# Fitting an antibody to an acidic helical surface

How does an antibody grip a surface where carboxylates crowd around small hydrophobic patches? Charged groups need partners to repay the cost of leaving water, while nonpolar groups need a close fit. That is the problem posed by this site on a DUF7674 domain-containing protein from Paenibacillus.

Target: MTHLQEEWEHLMLARLEDRFPVFDHVYELDDDLVYVRYGGFGSFVQAVIHLATHGSEIEDSLHIQIIKSAYTDRRRLEQELRRIFQFVEELFQDSDERTRDILNCCIFEALMGSKTAEKVLFQYVSAEIAAYYKSIHW

Starting antibody Fv: VH: EVQLVESGGGLVQPGGSLRLSCAASGFEVLVYKMHWVRQAPGKGLEWVAAINSLKGNTYYADSVKGRFTISADTSKNTAYLQMNSLRAEDTAVYYCSRLGSRRGLDVWGQGTLVTVSS VL: DIQMTQSPSSLSASVGDRVTITCRASQDIRNRLAWYQQKPGKAPKLLIYSRGYLESGVPSRFSGSRSGTDFTLTISSLQPEDFATYYCQQYLSYPFTFGQGTKVEIK

Backbone model:
């Protein structure tokens, strides 16, 4: 059953705040627009990957500087990456076309153009999702 | 099992000091903004203080500014309210709560009573 | 500071009545308005956040709405368990502020 637009928007926002409190409390926005919020989530995914692959040796944005305090060791970063890509799996399995559009335009697009980010993506997701990602970036 | 448990309330003389504790479980006080709200007997809710441990910010109501200090020990997952120069009008049940960015104060403890009297 | 003016301060109603409580912000608070229910001797409980979303487990007879800086909590069919005091609260900017409260009594 396809949810009404307002209900779908609320459910999508609730999924982010329930699953990713570090994202929710650092990437604060004054509005509840789903595409804006998920665009911010794409930036958060980039930031977690950056910390996991580069550490703190590169000059960091204000958001990256803040989230470092929540990820004080490697284990916490790896746990967050697993949560991120389990969430990607859930979005991928959702039959709603609007949810698939969010996954493509806000999360996958944020990783596009970075070989390091794509390597991490392929490390964590199923072969099915990896194939799908490659099919949309042809 | 998100839970908040306040402690440290009691009877104290005017001008005295007291420290309240708020032990959190099921989430991290580092990540969630932590708040104190008080309620004088038979009165409404009054916001008292907040701490954002991620960004290192604290905020206070004018009625307590300079006398109260909110803090957190993230290794103990506990927020604190240090109350100095206590007055009779500070007599209240003190609640600890957490803030979600979209959600207001979504989890509350059961409160701890502070009585300021001679 | 943002002042929240809540009315009425108390009301009496019968089971099944439609109850409306209003809250006016002294300036724009966007949708950063929450409603809390407090029963005697208990901590407050979040009912509604972002002006109109129900917290998990809150019955659908509760609803919230906004017109500019005026916010409304509605209970569509009052039940005996709805005897409580209700507070609005803005959480846009510090200091966070509550309305004065509305005590709902069952006739």
């Amino acid at each position: 059953m396809t949810h009404l637009q307002e209900e779908w928007e609320h459910l999508m926002l609730a999924r982010l705040e329930d699953r990713f409190p570090v994202f929710d409390h650092v990437y604060e926005l004054d509005d509840d627009l789903v595409y804006v919020r998920y665009g911010g989530f794409g930036s958060f995914v980039q930031a977690v990957i950056h910390l996991a692959t580069h550490g703190s040796e590169i000059e960091d944005s204000l958001h990256i500087q803040i989230i470092k305090s929540a990820y004080t060791d490697r284990r916490r970063l790896e746990q967050e990456l697993r949560r991120i890509f389990q969430f990607v799996e859930e979005l991928f399995q959702d039959s709603d076309e609007r949810t698939r559009d969010i996954l493509n335009c806000c999360i996958f697009e944020a990783l596009m153009g970075s070989k390091t980010a794509e390597k991490v993506l392929f490390q964590y997701v199923s072969a099915e999702i990896a194939a799908y990602y490659k099919s949309i970036h042809w | 099992e998100v839970q908040l448990v306040e402690s440290g309330g009691g009877l104290v003389q005017p001008g005295g000091s007291l420290r309240l504790s708020c032990a959190a479980s099921g989430f991290e006080v580092l990540v969630y903004k932590m708040h104190w709200v008080r309620q004088a007997p038979g009165k409404g809710l009054e916001w008292v203080a907040a701490i954002n441990s991620l960004k290192g910010n604290t905020y206070y109501a004018d009625s307590v500014k300079g006398r109260f200090t909110i803090s957190a020990d993230t290794s103990k997952n506990t927020a604190y309210l240090q109350m100095n120069s206590l007055r009779a009008e500070d007599t209240a049940v003190y609640y600890c709560s957490r803030l979600g960015s979209r959600r207001g104060l979504d989890v509350w403890g059961q409160g701890t009573l502070v009585t300021v009297s001679s | 500071d943002i002042q929240m003016t809540q009315s009425p301060s108390s009301l009496s109603a019968s089971v099944g009545d439609r109850v409306t409580i209003t809250c006016r912000a002294s300036q724009d608070i966007r949708n950063r308005l929450a409603w809390y229910q407090q029963k005697p001797g208990k901590a407050p409980k979040l009912l509604i956040y972002s002006r109109g979303y129900l917290e998990s487990g809150v019955p659908s007879r509760f609803s919230g709405s906004r017109s500019g800086t005026d916010f409304t909590l509605t209970i569509s069919s009052l039940q005996p368990e709805d005897f409580a005091t209700y507070y609005c609260q803005q959480y846009l900017s510090y200091p966070f502020t509550f309305g004065q409260g509305t005590k709902v009594e069952i006739k």

All structures and binding outcomes here come from prediction rather than measurement. Numbering is sequential along each chain. Antibody residues carry VH or VL, and unmarked residues belong to the target. Each candidate is compared with the parent, the best design so far.

## 1. VH V31->E

What does a carboxylate do at this CDR-H1 position? The modelled interface deteriorates sharply.

The valine lies against P21, V22 and H25. Glutamate keeps only P21 and pairs with R76, but VH E28 loses its own bridge to R76, and VH R103 its bridge to E17. In this setting, new hydrogen bonds to H25 from VH L30 and VH N52 apparently cannot repay the losses. The parent stays.

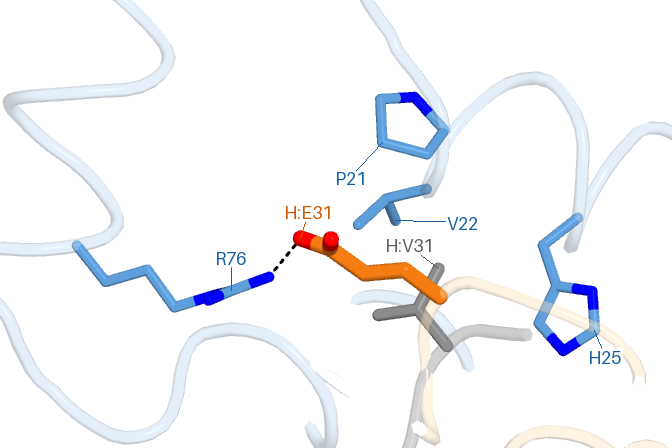
VH V31->E beside P21, V22, H25 and R76, with the old side chain gray, the new one orange and target residues blue. These views use one predicted model apiece and draw its polar contacts as dashes; the discussion ignores those that don't recur across predictions.

## 2. VH G100->L

How does leucine fare in place of this CDR-H3 glycine? The swap makes the modelled interface deteriorate badly.

Glycine grazes H25, and leucine only brushes D18, D24 and H25. Despite some gains nearby, VH V31 comes off H25 and VH R103 loses its bridge to E17. The added bulk may unsettle this particular arrangement of loops, and it is not kept.

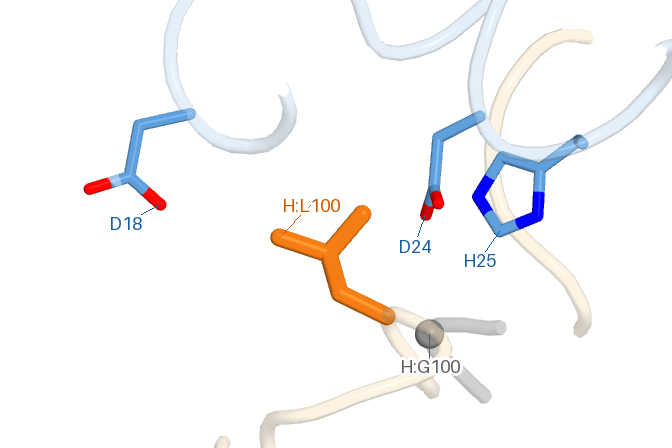
VH G100->L near D18, D24 and H25.

## 3. VH V31->E and VH N52->S

What happens when the glutamate comes with a smaller CDR-H2 neighbour? The modelled interface improves.

VH N52 hardly reaches E28, whereas serine sits against H25 and hydrogen-bonds to it. VH E31 retains the valine's P21 and V22 contacts, bonds to H25 through its backbone and pairs with R76. VH L54 gains V26 and A70, although the two bridges lost in candidate 1 disappear again.

Since the glutamate alone fared poorly, serine makes the difference in its company, perhaps by letting the loops settle around H25. Serine is untested alone. Both swaps enter the parent.

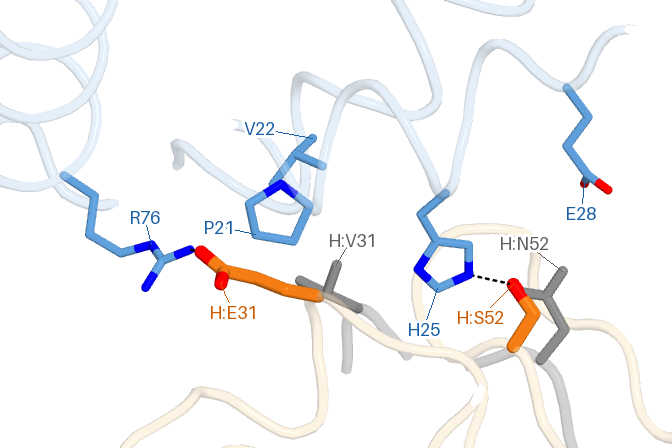
VH V31->E and VH N52->S with P21, V22, H25, E28 and R76.

## 4. VH R102->K and VL R32->Y

What follows from replacing an arginine in both CDR-H3 and CDR-L1? The modelled interface deteriorates severely, and no reliable pose emerges.

In the parent, both arginines pair with D32. VH R102 also bridges to E17, bonds to H10 and rests on L13. Lysine offers fewer hydrogen-bond donors and tyrosine no charge, which may weaken the hold on this acidic region. Neither swap can be blamed separately, and both are dropped.

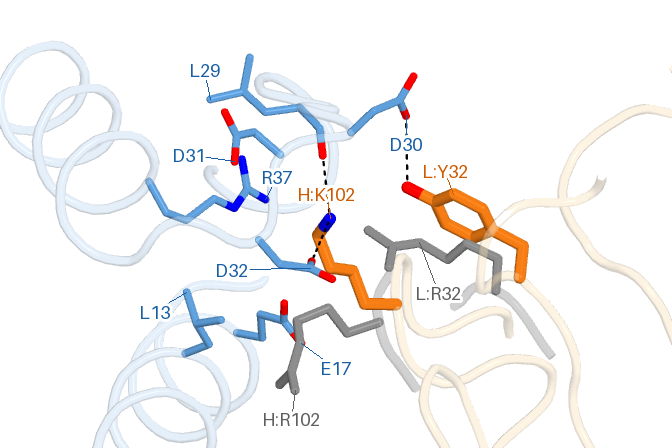
VH R102->K and VL R32->Y amid L13, E17, L29, D30, D31, D32 and R37.

## 5. VH Y32->A and VL Y53->W

What if one tyrosine shrinks while another grows? Here the modelled interface deteriorates greatly.

In CDR-H1, alanine gives up the ring's contact with P21 and scarcely reaches H25. In CDR-L2, tryptophan lies on H10 as tyrosine did. VH S52 also loses packing against H25, and VH S101 a backbone bond to D24. Uncovering P21 is a plausible cost, but the swaps are not separated. The parent stands.

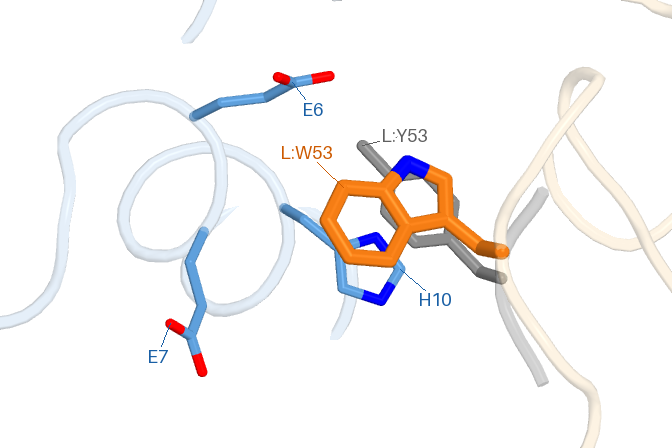
VL Y53->W near E6, E7 and H10.

## 6. VH E28->L and VH R102->K

How does the lysine behave alongside a CDR-H1 leucine? The modelled interface deteriorates.

VH L28 lies against R76, which the glutamate only skims in this parent. VH K102 keeps the D32 bridge and bonds to the D31 backbone, but loses H10, L13 and the E17 bridge. It also approaches the positive R37. Repulsion may contribute, though either swap could be responsible. Neither carries forward.

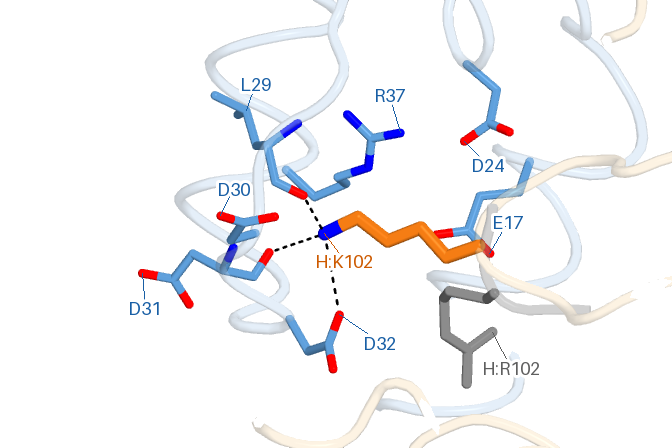
VH R102->K among E17, D24, L29, D30, D31, D32 and R37.

## 7. VH K55->R

Does the choice of cation matter at this CDR-H2 position? The modelled interface is essentially unchanged.

Both side chains pair with E28. Arginine trades packing against V26 and I66 for packing against E28 and a bond to the V26 backbone. The shared charge probably matters more than the shape, and lysine remains.

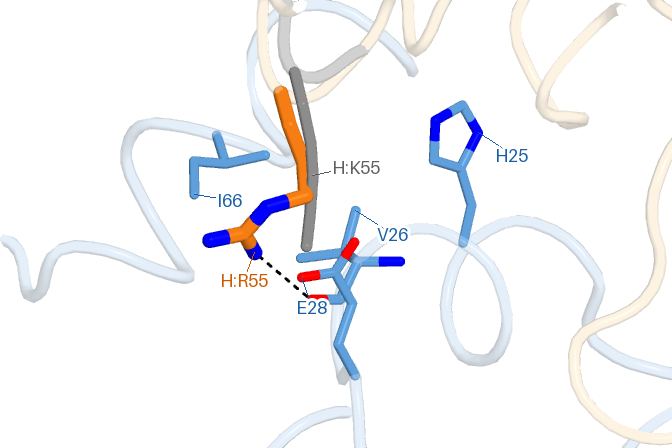
VH K55->R with H25, V26, E28 and I66.

## 8. VH G100->L

What does this leucine do with VH E31 and VH S52 in place? This time the modelled interface improves.

Glycine skims D24, and leucine only skims E17 and D24, so the contacts do not explain the gain. Leucine may restrict the loop's flexibility in a way that suits the altered neighbours. Comparison with candidate 2 shows how much a swap depends on its background. VH L100 joins the parent.

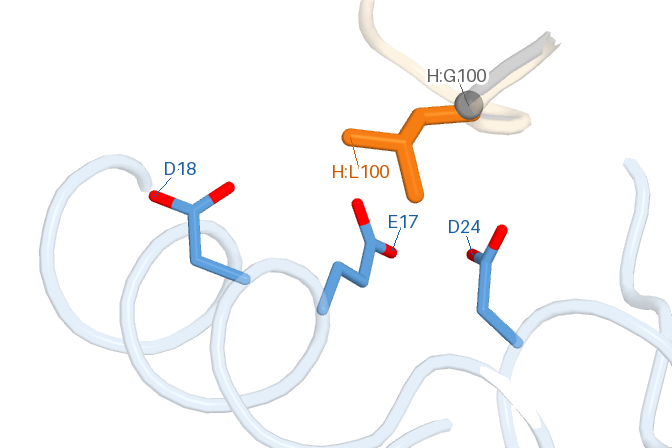
VH G100->L near E17, D18 and D24.

## 9. VH L54->W

What comes of a large ring in CDR-H2? The modelled interface deteriorates steeply.

Leucine sits against H25, V26 and A70. Tryptophan exchanges A70 for I66 and gains a backbone bond to S69, but VH K55 leaves V26, VH S52 loses packing on H25, and VL R32 nears the like charge of R37. The ring seems too bulky to preserve the surrounding fit, so leucine stays.

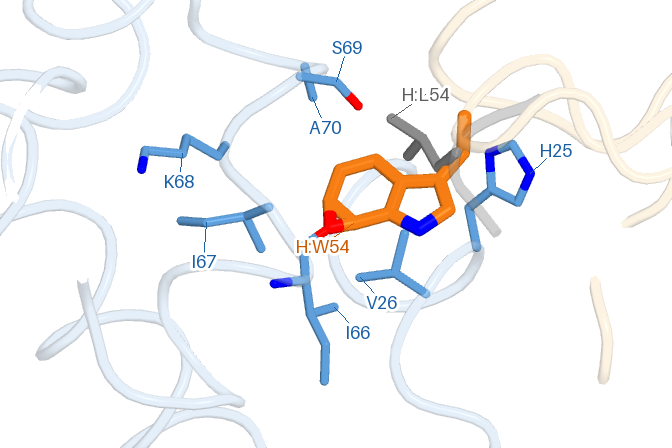
VH L54->W with H25, V26, I66, I67, K68, S69 and A70.

## 10. VH Y32->N

How does a small amide compare with the CDR-H1 tyrosine? With asparagine, the modelled interface deteriorates.

Tyrosine rests on P21, while asparagine makes only glancing contact with P21 and H25. Aromatic faces stack well on proline, and losing that fit is a likely cause, consistent with candidate 5. Tyrosine is retained.

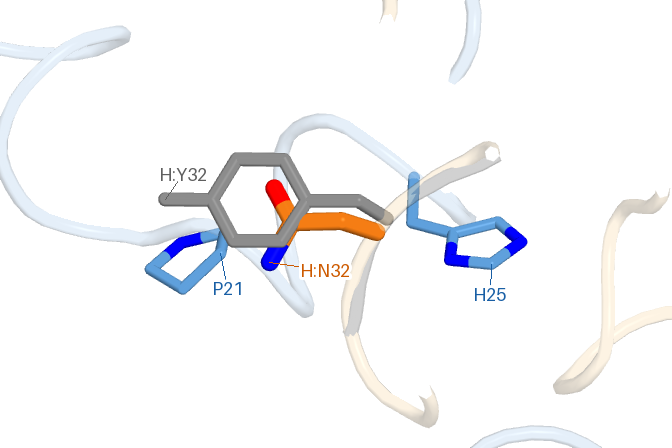
VH Y32->N beside P21 and H25.

## 11. VH R102->L

What happens when this CDR-H3 side chain turns nonpolar? The modelled interface improves.

Arginine's bond to H10 and bridge to E17 vanish. Leucine nestles against L13, A14 and L29, while E17 takes backbone hydrogen bonds from both VH S101 and VH L102. VH L100 now lies against E17, and VH E28 regains its R76 bridge. This position apparently faces a hydrophobic patch among the acids, better served by leucine than by arginine. The candidate becomes the parent.

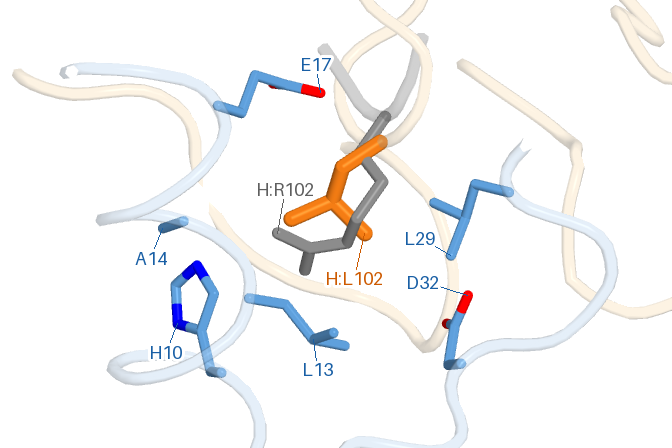
VH R102->L among H10, L13, A14, E17, L29 and D32.

## 12. VH R103->Q

What does removing the next charge along CDR-H3 do? The modelled interface deteriorates.

Arginine forms salt bridges with E17 and D18. Glutamine hydrogen-bonds to both, but the pose shifts, VH L102 leaves A14, and bonds to the D24 and V26 backbones are lost. Two adjacent carboxylates probably favor a full positive charge, so arginine stays.

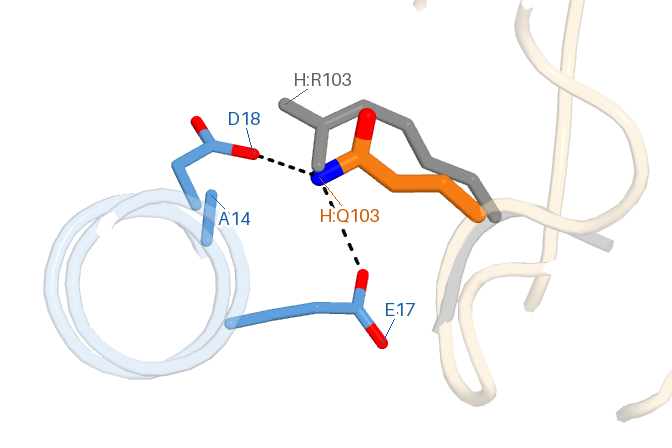
VH R103->Q near A14, E17 and D18.

## 13. VL R32->K

How does lysine compare with arginine in CDR-L1? The modelled interface holds about level.

A salt bridge to D32 gives way to a hydrogen bond with the L29 backbone. That bridge seems dispensable, at least while a cation remains beside this acidic loop. The parent is unchanged.

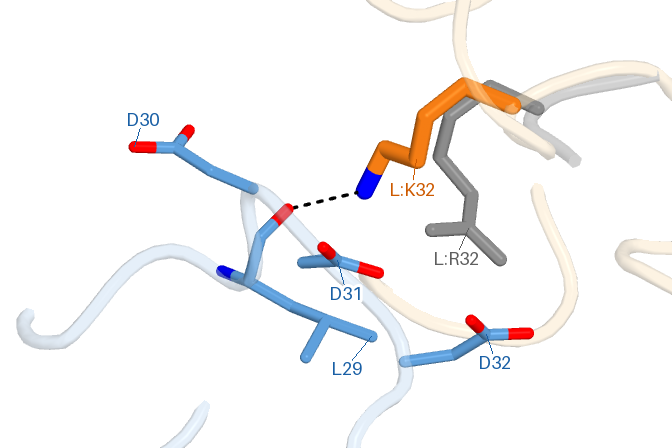
VL R32->K beside L29, D30, D31 and D32.

## 14. VH S53->N and VH L54->Y

What results from enlarging two adjacent CDR-H2 residues? The modelled interface deteriorates markedly.

Asparagine, like serine, only grazes H25, and tyrosine meets the same V22, H25, V26 and A70 as leucine. Yet the pose moves: VH S101 loses L29 and its bond to the D24 backbone, and VH L102 loses A14. Extra bulk may displace CDR-H3 from a distance, though neither swap is isolated. Both are discarded.

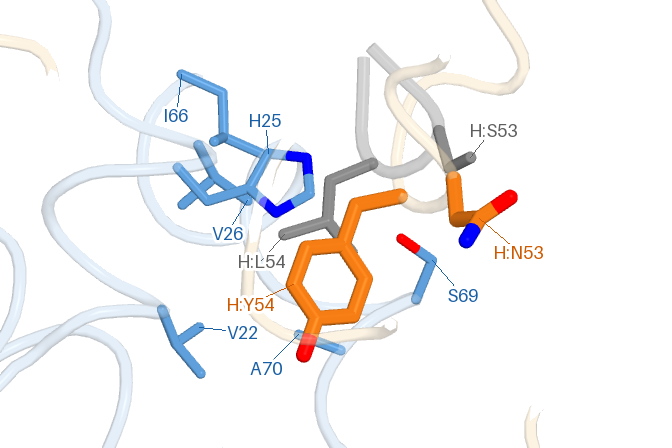
VH S53->N and VH L54->Y with V22, H25, V26, I66, S69 and A70.

## What the target wants

The best design is candidate 11, carrying VH V31->E, VH N52->S, VH G100->L and VH R102->L. Its interface is confidently modelled and predicted to be far better than the starting one.

Final Fv: VH: EVQLVESGGGLVQPGGSLRLSCAASGFEVLEYKMHWVRQAPGKGLEWVAAISSLKGNTYYADSVKGRFTISADTSKNTAYLQMNSLRAEDTAVYYCSRLLSLRGLDVWGQGTLVTVSS VL: DIQMTQSPSSLSASVGDRVTITCRASQDIRNRLAWYQQKPGKAPKLLIYSRGYLESGVPSRFSGSRSGTDFTLTISSLQPEDFATYYCQQYLSYPFTFGQGTKVEIK

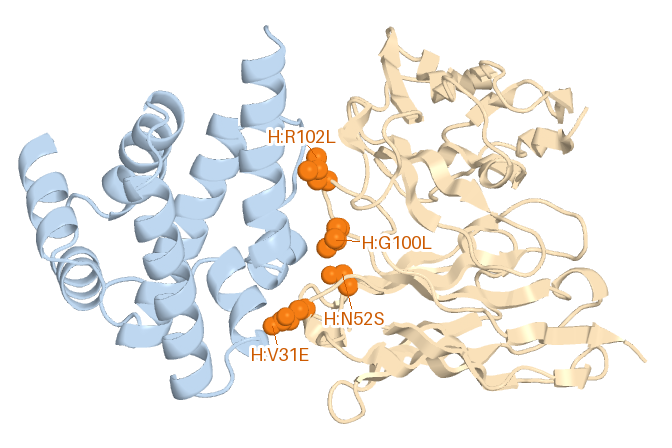
The whole final complex, with the target pale blue, the binder pale orange and side chains that differ from the start as orange spheres.

The predictions favor moderately sized hydrophobic side chains on the nonpolar patches: VH L102 on L13, A14 and L29, and VH L54 on V22, H25, V26 and A70. They also favor the VH Y32 ring on P21. Around H25, the small VH S52 works together with VH E31, and VH L100 helps once that pair is present.

Cations suit positions that face acids directly: VH R103 at E17 and D18, and lysine or arginine at VH 55 near E28 and at VL 32 near the acidic loop. VH S101 bonds to E17 and D24, while VL R30 pairs with D30 and D31, VL R51 with E9, and VH E28 with R76, though no candidate isolates these contributions.

The predictions argue against bulky rings at VH 54, small residues at VH 32 and loss of charge at VH 103. They also caution against placing cations near R37, or assuming that every position on an acidic surface needs one.